Q: The target is a phosphopantetheine-binding protein from Mycobacteriales.

Target sequence: MADRGGVPPPVFTPTRYRPPHTPTEHIIADTFAEVLGLDRVGLDDNFFTLGGDSLLATRATTRLQLALNTEIPIRTLFDTPTVTDLANHLH

Starting nanobody: QVQLVETGGGLVQPGGSLRLSCTASGFTLIGKLVTWYRQAPGKQRELVAVISSRRGETNYTDSVRGRFTISRDNTKNMVYLQMNSLKPEDTAVYYCNVAYLGSWGQGTQVTVSS

Predicted structure:
């Protein structure tokens, strides 16, 4: 998926890459990228828009629960599917 | 058994430096997402630093950014936390962790006091 510079109209285009700024964001972004088979995932990227499905979401939440030592129900990923939103939910 | 071992802690004066090491037994740290946490007495364990499974990218909590550096040495199967300009508020037990391990090691005590 190619990066689209500038401020284009948002119609099914990739968001501009915003790198993680905290360890929690970094862990989430790295896990999403590994599970999705992508080189990188930014703060505003949506797990499901990038090709995630329920199987991949289960794999992601399982890994994140271990990495962050906290419970993350799969519903939480559906409700907060970007790196930023999930990080904010987990506090 | 699969285990992480933290070493390198000690007593140091404010402004001093320490280098912590994270060594794995029974598996490799190469290509793994590795984190450092710390827990001060009476506080929750907090994330300090992370090094990615790919690309070697790093991130830090704000209170240590610019003072601590996480790094990886694949030839020695080790991850390090270089801690410079240490402050009393850095006093804690430091733990390393790998994403898929379900247990924590003993940690290594860092005490910053005059």

A: Every effect on binding described here comes from a computed assessment of the interface, not from an experiment.

Q: With residues numbered sequentially along each chain, what does Val50His in the nanobody's CDR2 do?

A: It ranks far worse than the starting design. Val50 rests against the target's Pro23 and His26, at the beginning of a helix, and with histidine there is no reliable model of the complex. A larger, polar ring may fit poorly where a compact hydrophobic side chain sits. The starting design remains the incumbent, the best so far.

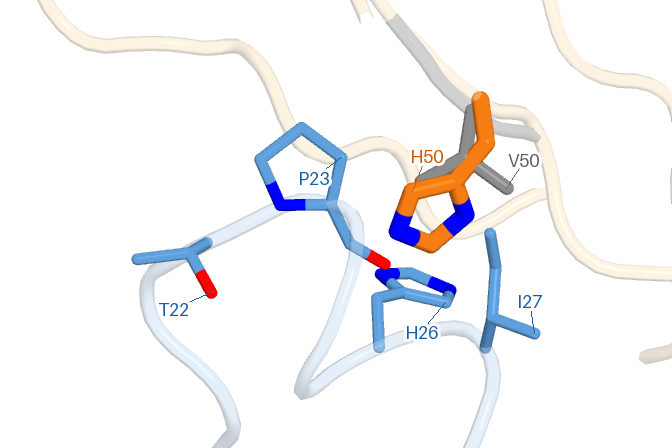
Val50His laid onto the earlier pose near the target's Pro23 and His26, with the old side chain gray, the new one orange and target residues blue. In every panel, a dashed line is a polar contact in that particular model; the description keeps to bonds found in a majority of the models.

Q: What about Val50Gln+Arg55Tyr, both in CDR2?

A: The pair is predicted to destabilize the complex greatly. It replaces the same valine with another polar residue and removes the charge that lets Arg55 form a salt bridge with the target's Asp39. No dependable pose emerges, and either change could be responsible.

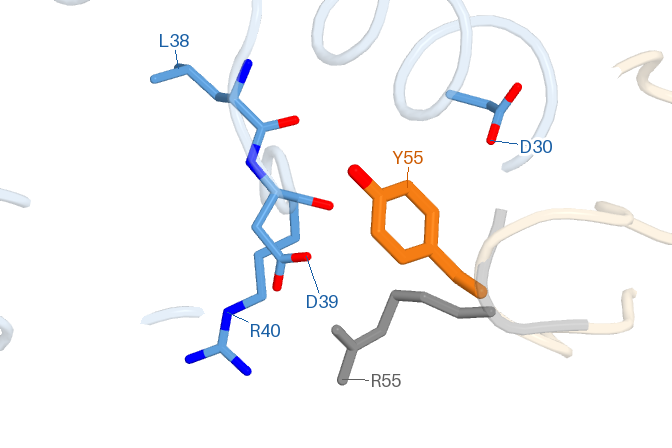
Arg55Tyr laid onto the earlier pose, with the target's Asp30, Leu38, Asp39 and Arg40.

Q: How does Arg54Asn+Asn59Tyr fare in the same loop?

A: It ranks far worse. In the incumbent, Arg54 hydrogen-bonds to the backbone of the target's Leu38. Asn59 bonds to the backbone of the target's Pro20 while nestling against His21, Thr22 and His26. The variant cannot be placed with confidence. Asparagine may be too short at 54, or tyrosine too bulky at 59, but this step cannot separate them.

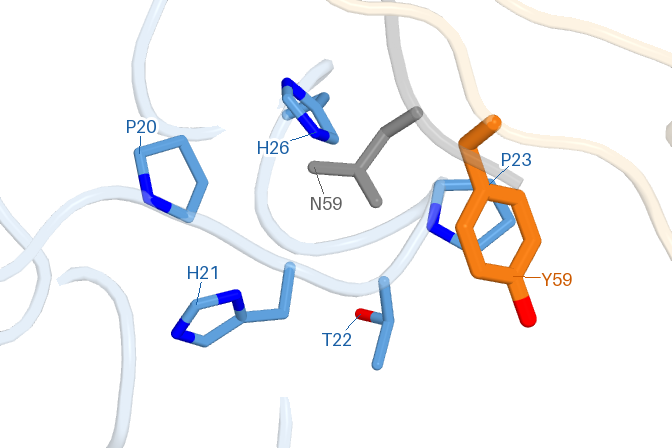
Asn59Tyr beside the target's Pro20, His21, Thr22, Pro23 and His26.

Q: And Asn59Leu alone?

A: That is predicted to destabilize the complex severely, leaving its arrangement uncertain. Leucine is close to asparagine in size, but its side chain cannot donate a hydrogen bond to the target's Pro20 backbone. This suggests that filling the space is not enough.

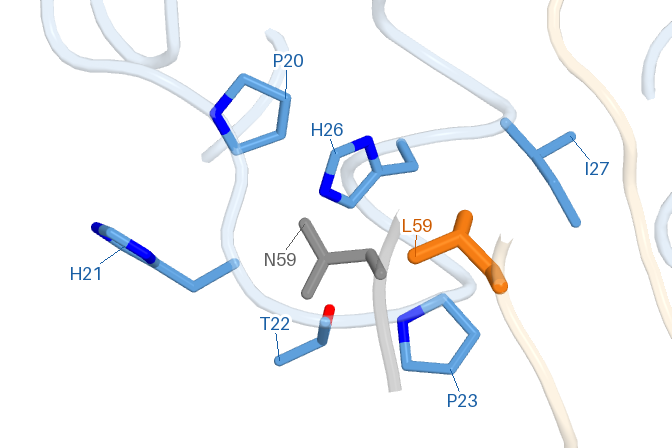
Asn59Leu with the target's Pro20 to Pro23, His26 and Ile27.

Q: What happens with Asn59His?

A: It ranks far below the incumbent, again without a trustworthy pose. Histidine can form hydrogen bonds, but its ring is bigger than an amide and presents its donors differently. Together, the variants at 59 suggest that this spot beside the target's Pro20 and His21 needs both the size and the bonding geometry of asparagine.

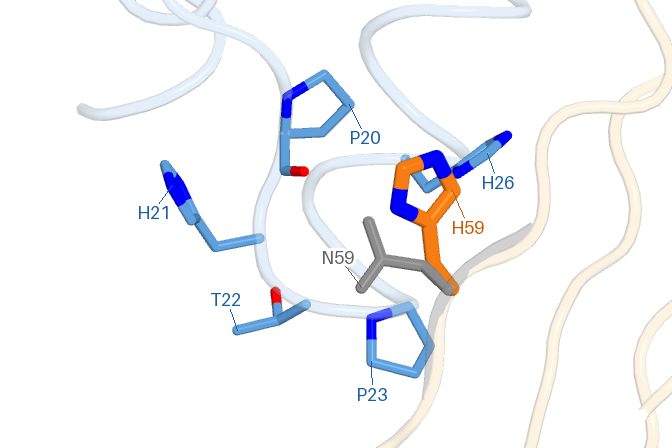
Asn59His laid onto the earlier pose, next to the target's Pro20 to Pro23 and His26.

Q: Where does Glu57Thr, also in CDR2, land?

A: It ranks far worse. Glu57 only grazes the target's His26, yet the threonine variant has no settled position on the target. So faint a contact does not explain the result. Losing the negative charge may matter, as may adding a branch close to the loop's backbone.

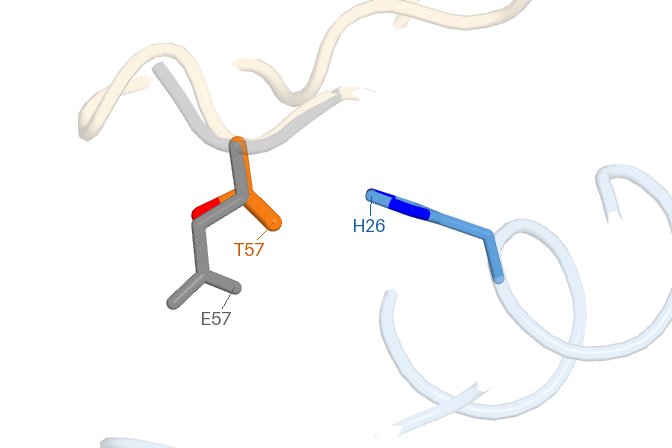
Glu57Thr laid onto the earlier pose near the target's His26.

Q: What does Leu33Asp do in CDR1?

A: The prediction is a strongly destabilized complex, with no reliable pose. Leu33 lies against the target's Ile27 and Asp30 on the helix face. Aspartate would take hydrophobic cover away from the isoleucine and put a negative charge beside another, both plausible penalties.

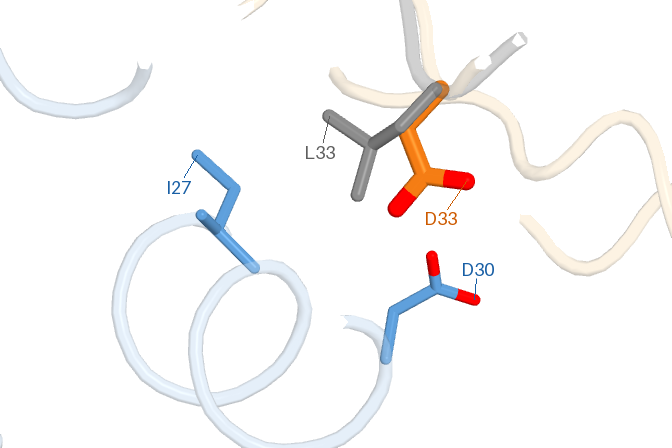
Leu33Asp laid onto the earlier pose, with the target's Ile27 and Asp30.

Q: How about Leu33Val+Arg54Phe+Tyr100Phe, one change in each CDR?

A: The combination ranks far worse, and its placement is uncertain. Valine has less reach than leucine toward the target's Ile27 and Asp30. Phenylalanine at 54 cannot make arginine's side-chain hydrogen bonds near the target's Leu38. Tyr100, which only brushes the target's Leu66, loses its hydroxyl. The cost cannot be assigned to any one of these.

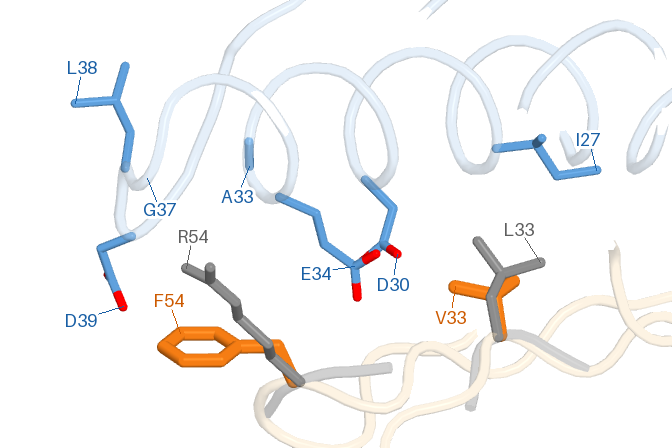
Leu33Val+Arg54Phe with the target's Ile27, Asp30, Glu34, Leu38 and Asp39.

Q: What is the result of Glu57Asp?

A: It is predicted to stabilize the complex, and the variant becomes the incumbent. Aspartate skims the target's His26 just as glutamate does, so that contact does not account for the gain. Set beside the threonine result, it suggests that position 57 favors a negative charge, preferably on a short side chain.

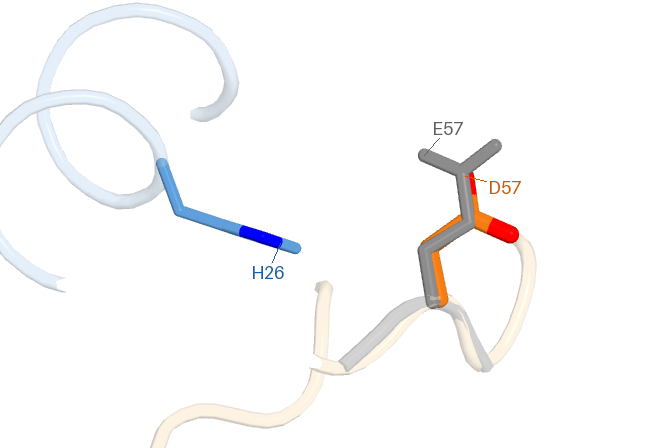
Glu57Asp next to the target's His26.

Q: With Asp57 in place, what does Arg55Trp+Thr58Ile+Gly102Arg do?

A: It ranks far worse than the new incumbent. All three original residues are peripheral in that model: in CDR2, Arg55 hardly meets the target's Asp39 and Thr58 grazes His26, while Gly102 in CDR3 brushes Leu66. Each replacement adds bulk, and no dependable pose results. Crowding is possible, but these faint contacts do not identify a cause.

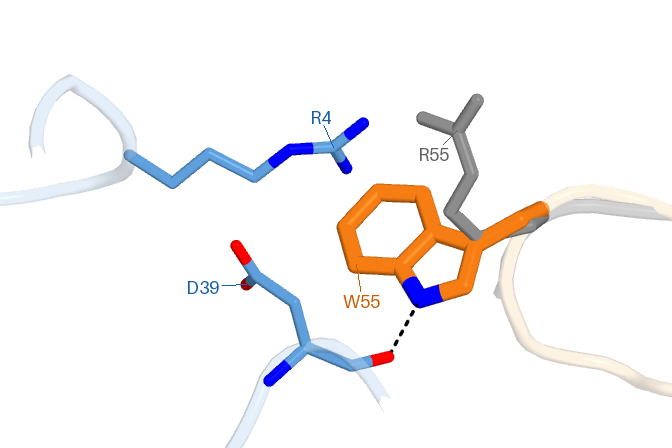
Arg55Trp with the target's Arg4 and Asp39.

Q: And Thr35Ser+Ser52Arg+Ser53Gly?

A: This set is predicted to destabilize the complex greatly, and the model cannot place it reliably. Thr35 in CDR1 touches the target's Ile27. In CDR2, Ser52 sits against the target's His26, and Ser53 hydrogen-bonds to Asp30 and Glu34. The changes remove a methyl group at 35, put a long side chain in place of a small one at 52 and delete the hydroxyl at 53. Any of them could contribute.

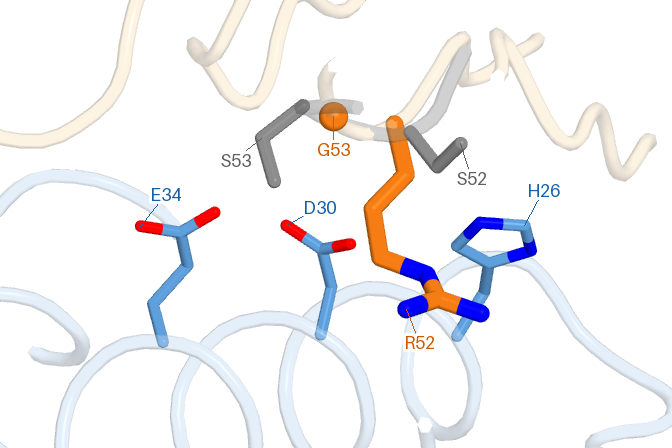
Ser52Arg+Ser53Gly laid onto the earlier pose, with the target's His26, Asp30 and Glu34.

Q: How does Arg55Thr compare with the incumbent?

A: It ranks worse. Arginine has only a marginal contact with the target's Asp39, and threonine makes no persistent contact with the target at all. A short side chain probably cannot reach that loop, though the lost positive charge could also count.

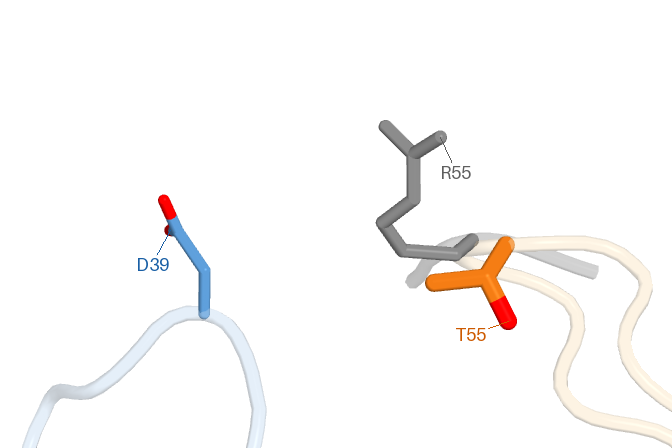
Arg55Thr near the target's Asp39.

Q: What comes of Ser53Arg+Arg55Phe?

A: The pair is predicted to stabilize the complex, and both changes are carried forward. Where Ser53 hydrogen-bonds to the target's Asp30 and Glu34, Arg53 lies along both, forms a salt bridge with Asp30 and reaches the backbone of Leu38. A long, positive side chain seems well suited to that acidic patch. Phe55 turns a marginal contact into packing against the target's Asp39 and Arg40.

Elsewhere, the binder's Asp57 gains a salt bridge with the target's Arg40, while its Thr35 and Ala99 lose contact with the target's Ile27 and Ala67, respectively. The gain belongs to the pair, since neither change is tried alone.

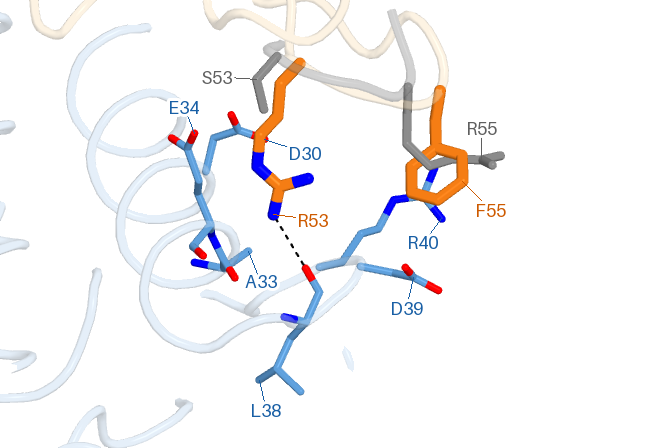
Ser53Arg+Arg55Phe with the target's Asp30, Ala33, Glu34, Leu38, Asp39 and Arg40.

Q: Between those two positions, what does Arg54Lys do?

A: It ranks better and becomes the incumbent. By this point Arg54 forms a salt bridge with the target's Asp39, and lysine keeps it. The neighboring Arg53 also gains a hydrogen bond to the backbone of the target's Asp30. The slimmer lysine may let the loop settle more comfortably while preserving the charge pairing.

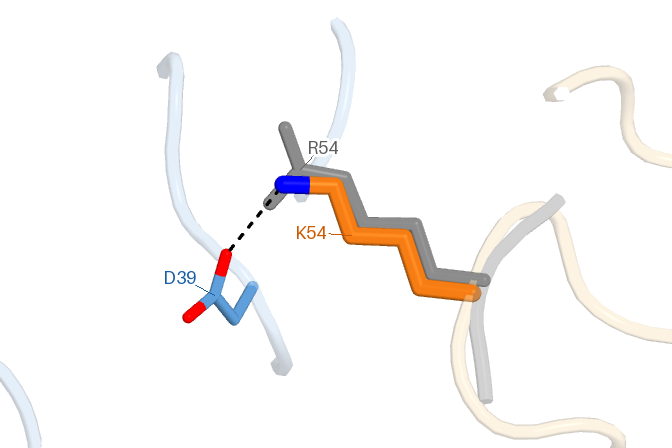
Arg54Lys beside the target's Asp39.

Q: What about Gly31Asn+Val34Ser+Gly102Thr?

A: Together they are predicted to stabilize the complex, and all three join the incumbent. The binder's CDR1 positions 31 and 34 have no lasting target contact before or after. In CDR3, Thr102 packs against the target's Leu66, which glycine only brushes, plausibly because threonine offers a small side chain with a methyl group.

Other contacts shift too. The binder's Tyr100 gains a hydrogen bond to the target's Thr31, the backbone of Ser52 bonds to the target's His26, and Arg53 trades its bond to the target's Asp30 backbone for one to Ala33's. The CDR1 changes could act indirectly through loop shape, so Thr102 cannot take sole credit.

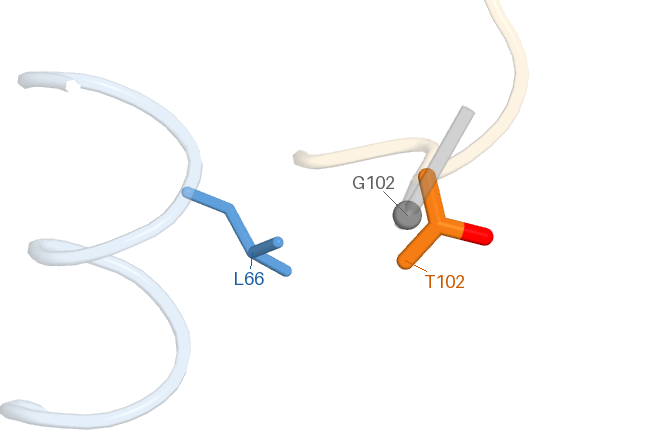
Gly102Thr next to the target's Leu66.

Q: How does Tyr100Phe do on its own in this design?

A: It ranks worse. The ring still lies against the target's Thr31, Arg63 and Ala67, but the hydrogen bond to Thr31 disappears with the hydroxyl. The binder's Lys54 gains some packing on the target's Asp39, apparently too little to compensate. The hydroxyl therefore seems to add something beyond the ring.

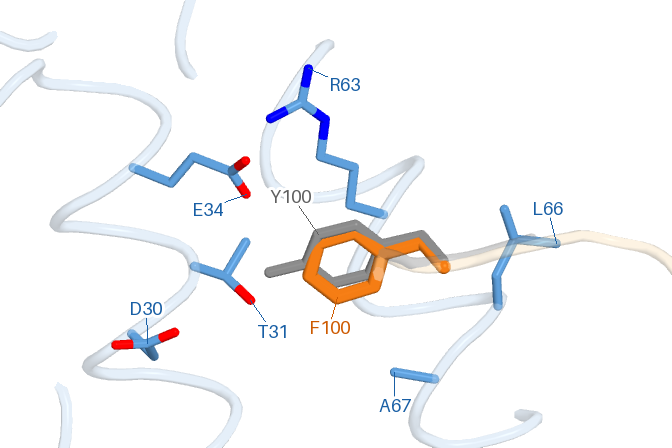
Tyr100Phe among the target's Thr31, Arg63, Leu66 and Ala67.

Q: And Tyr100Leu?

A: It is predicted to destabilize the complex by a large margin. Leucine still touches the target's Arg63 and Ala67, but loses both the hydrogen bond and the packing with Thr31. The two substitutions suggest a division of labor in tyrosine: the ring spans the gap between two target helices, and the hydroxyl ties it to Thr31.

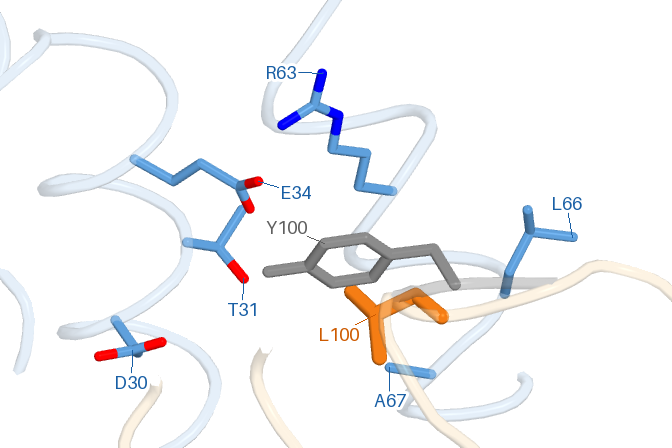
Tyr100Leu among the target's Thr31, Arg63, Leu66 and Ala67.

Q: Which design is best overall?

A: The incumbent carrying Gly31Asn+Val34Ser+Ser53Arg+Arg54Lys+Arg55Phe+Glu57Asp+Gly102Thr. It ranks far better than the start and its interface is modelled with confidence, though whether it really binds is unknown.

Final nanobody: QVQLVETGGGLVQPGGSLRLSCTASGFTLINKLSTWYRQAPGKQRELVAVISRKFGDTNYTDSVRGRFTISRDNTKNMVYLQMNSLKPEDTAVYYCNVAYLTSWGQGTQVTVSS

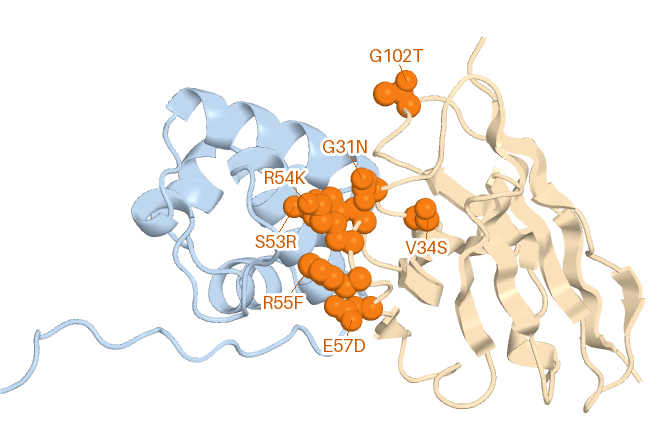
The whole final complex, with the target pale blue, the binder pale orange and the side chains that differ from the start as orange spheres.

Q: What does this target want from a binder?

A: The predictions favor hydrophobic side chains over the target's Pro23, His26 and Ile27, supplied by the binder's Leu33, Leu47 and Val50, with a small Ser52 alongside. Next to them, they favor asparagine at binder position 59, bonding to the target's Pro20 backbone and His26. The framework's Tyr37 and Arg65 bond to the target's Ala67 and His21 backbones, although they, like Leu47, are never varied.

Around the target's acidic Asp30, Glu34 and Asp39, the favored CDR2 has arginine at 53 and lysine at 54. Phenylalanine at 55 covers the target's Asp39 and Arg40, and aspartate at 57 pairs with that arginine. In CDR3, the predictions favor tyrosine at 100, bridging the target's Thr31 to Arg63 and Ala67, with threonine at 102 against Leu66. The support for Arg53, Phe55 and Thr102 comes only from combined changes.

On the binder, the predictions argue against a negative charge at 33, a larger polar residue at 50, threonine at 55 or 57, a greasy or ring-shaped replacement for Asn59, and giving up either the hydroxyl or the ring of Tyr100.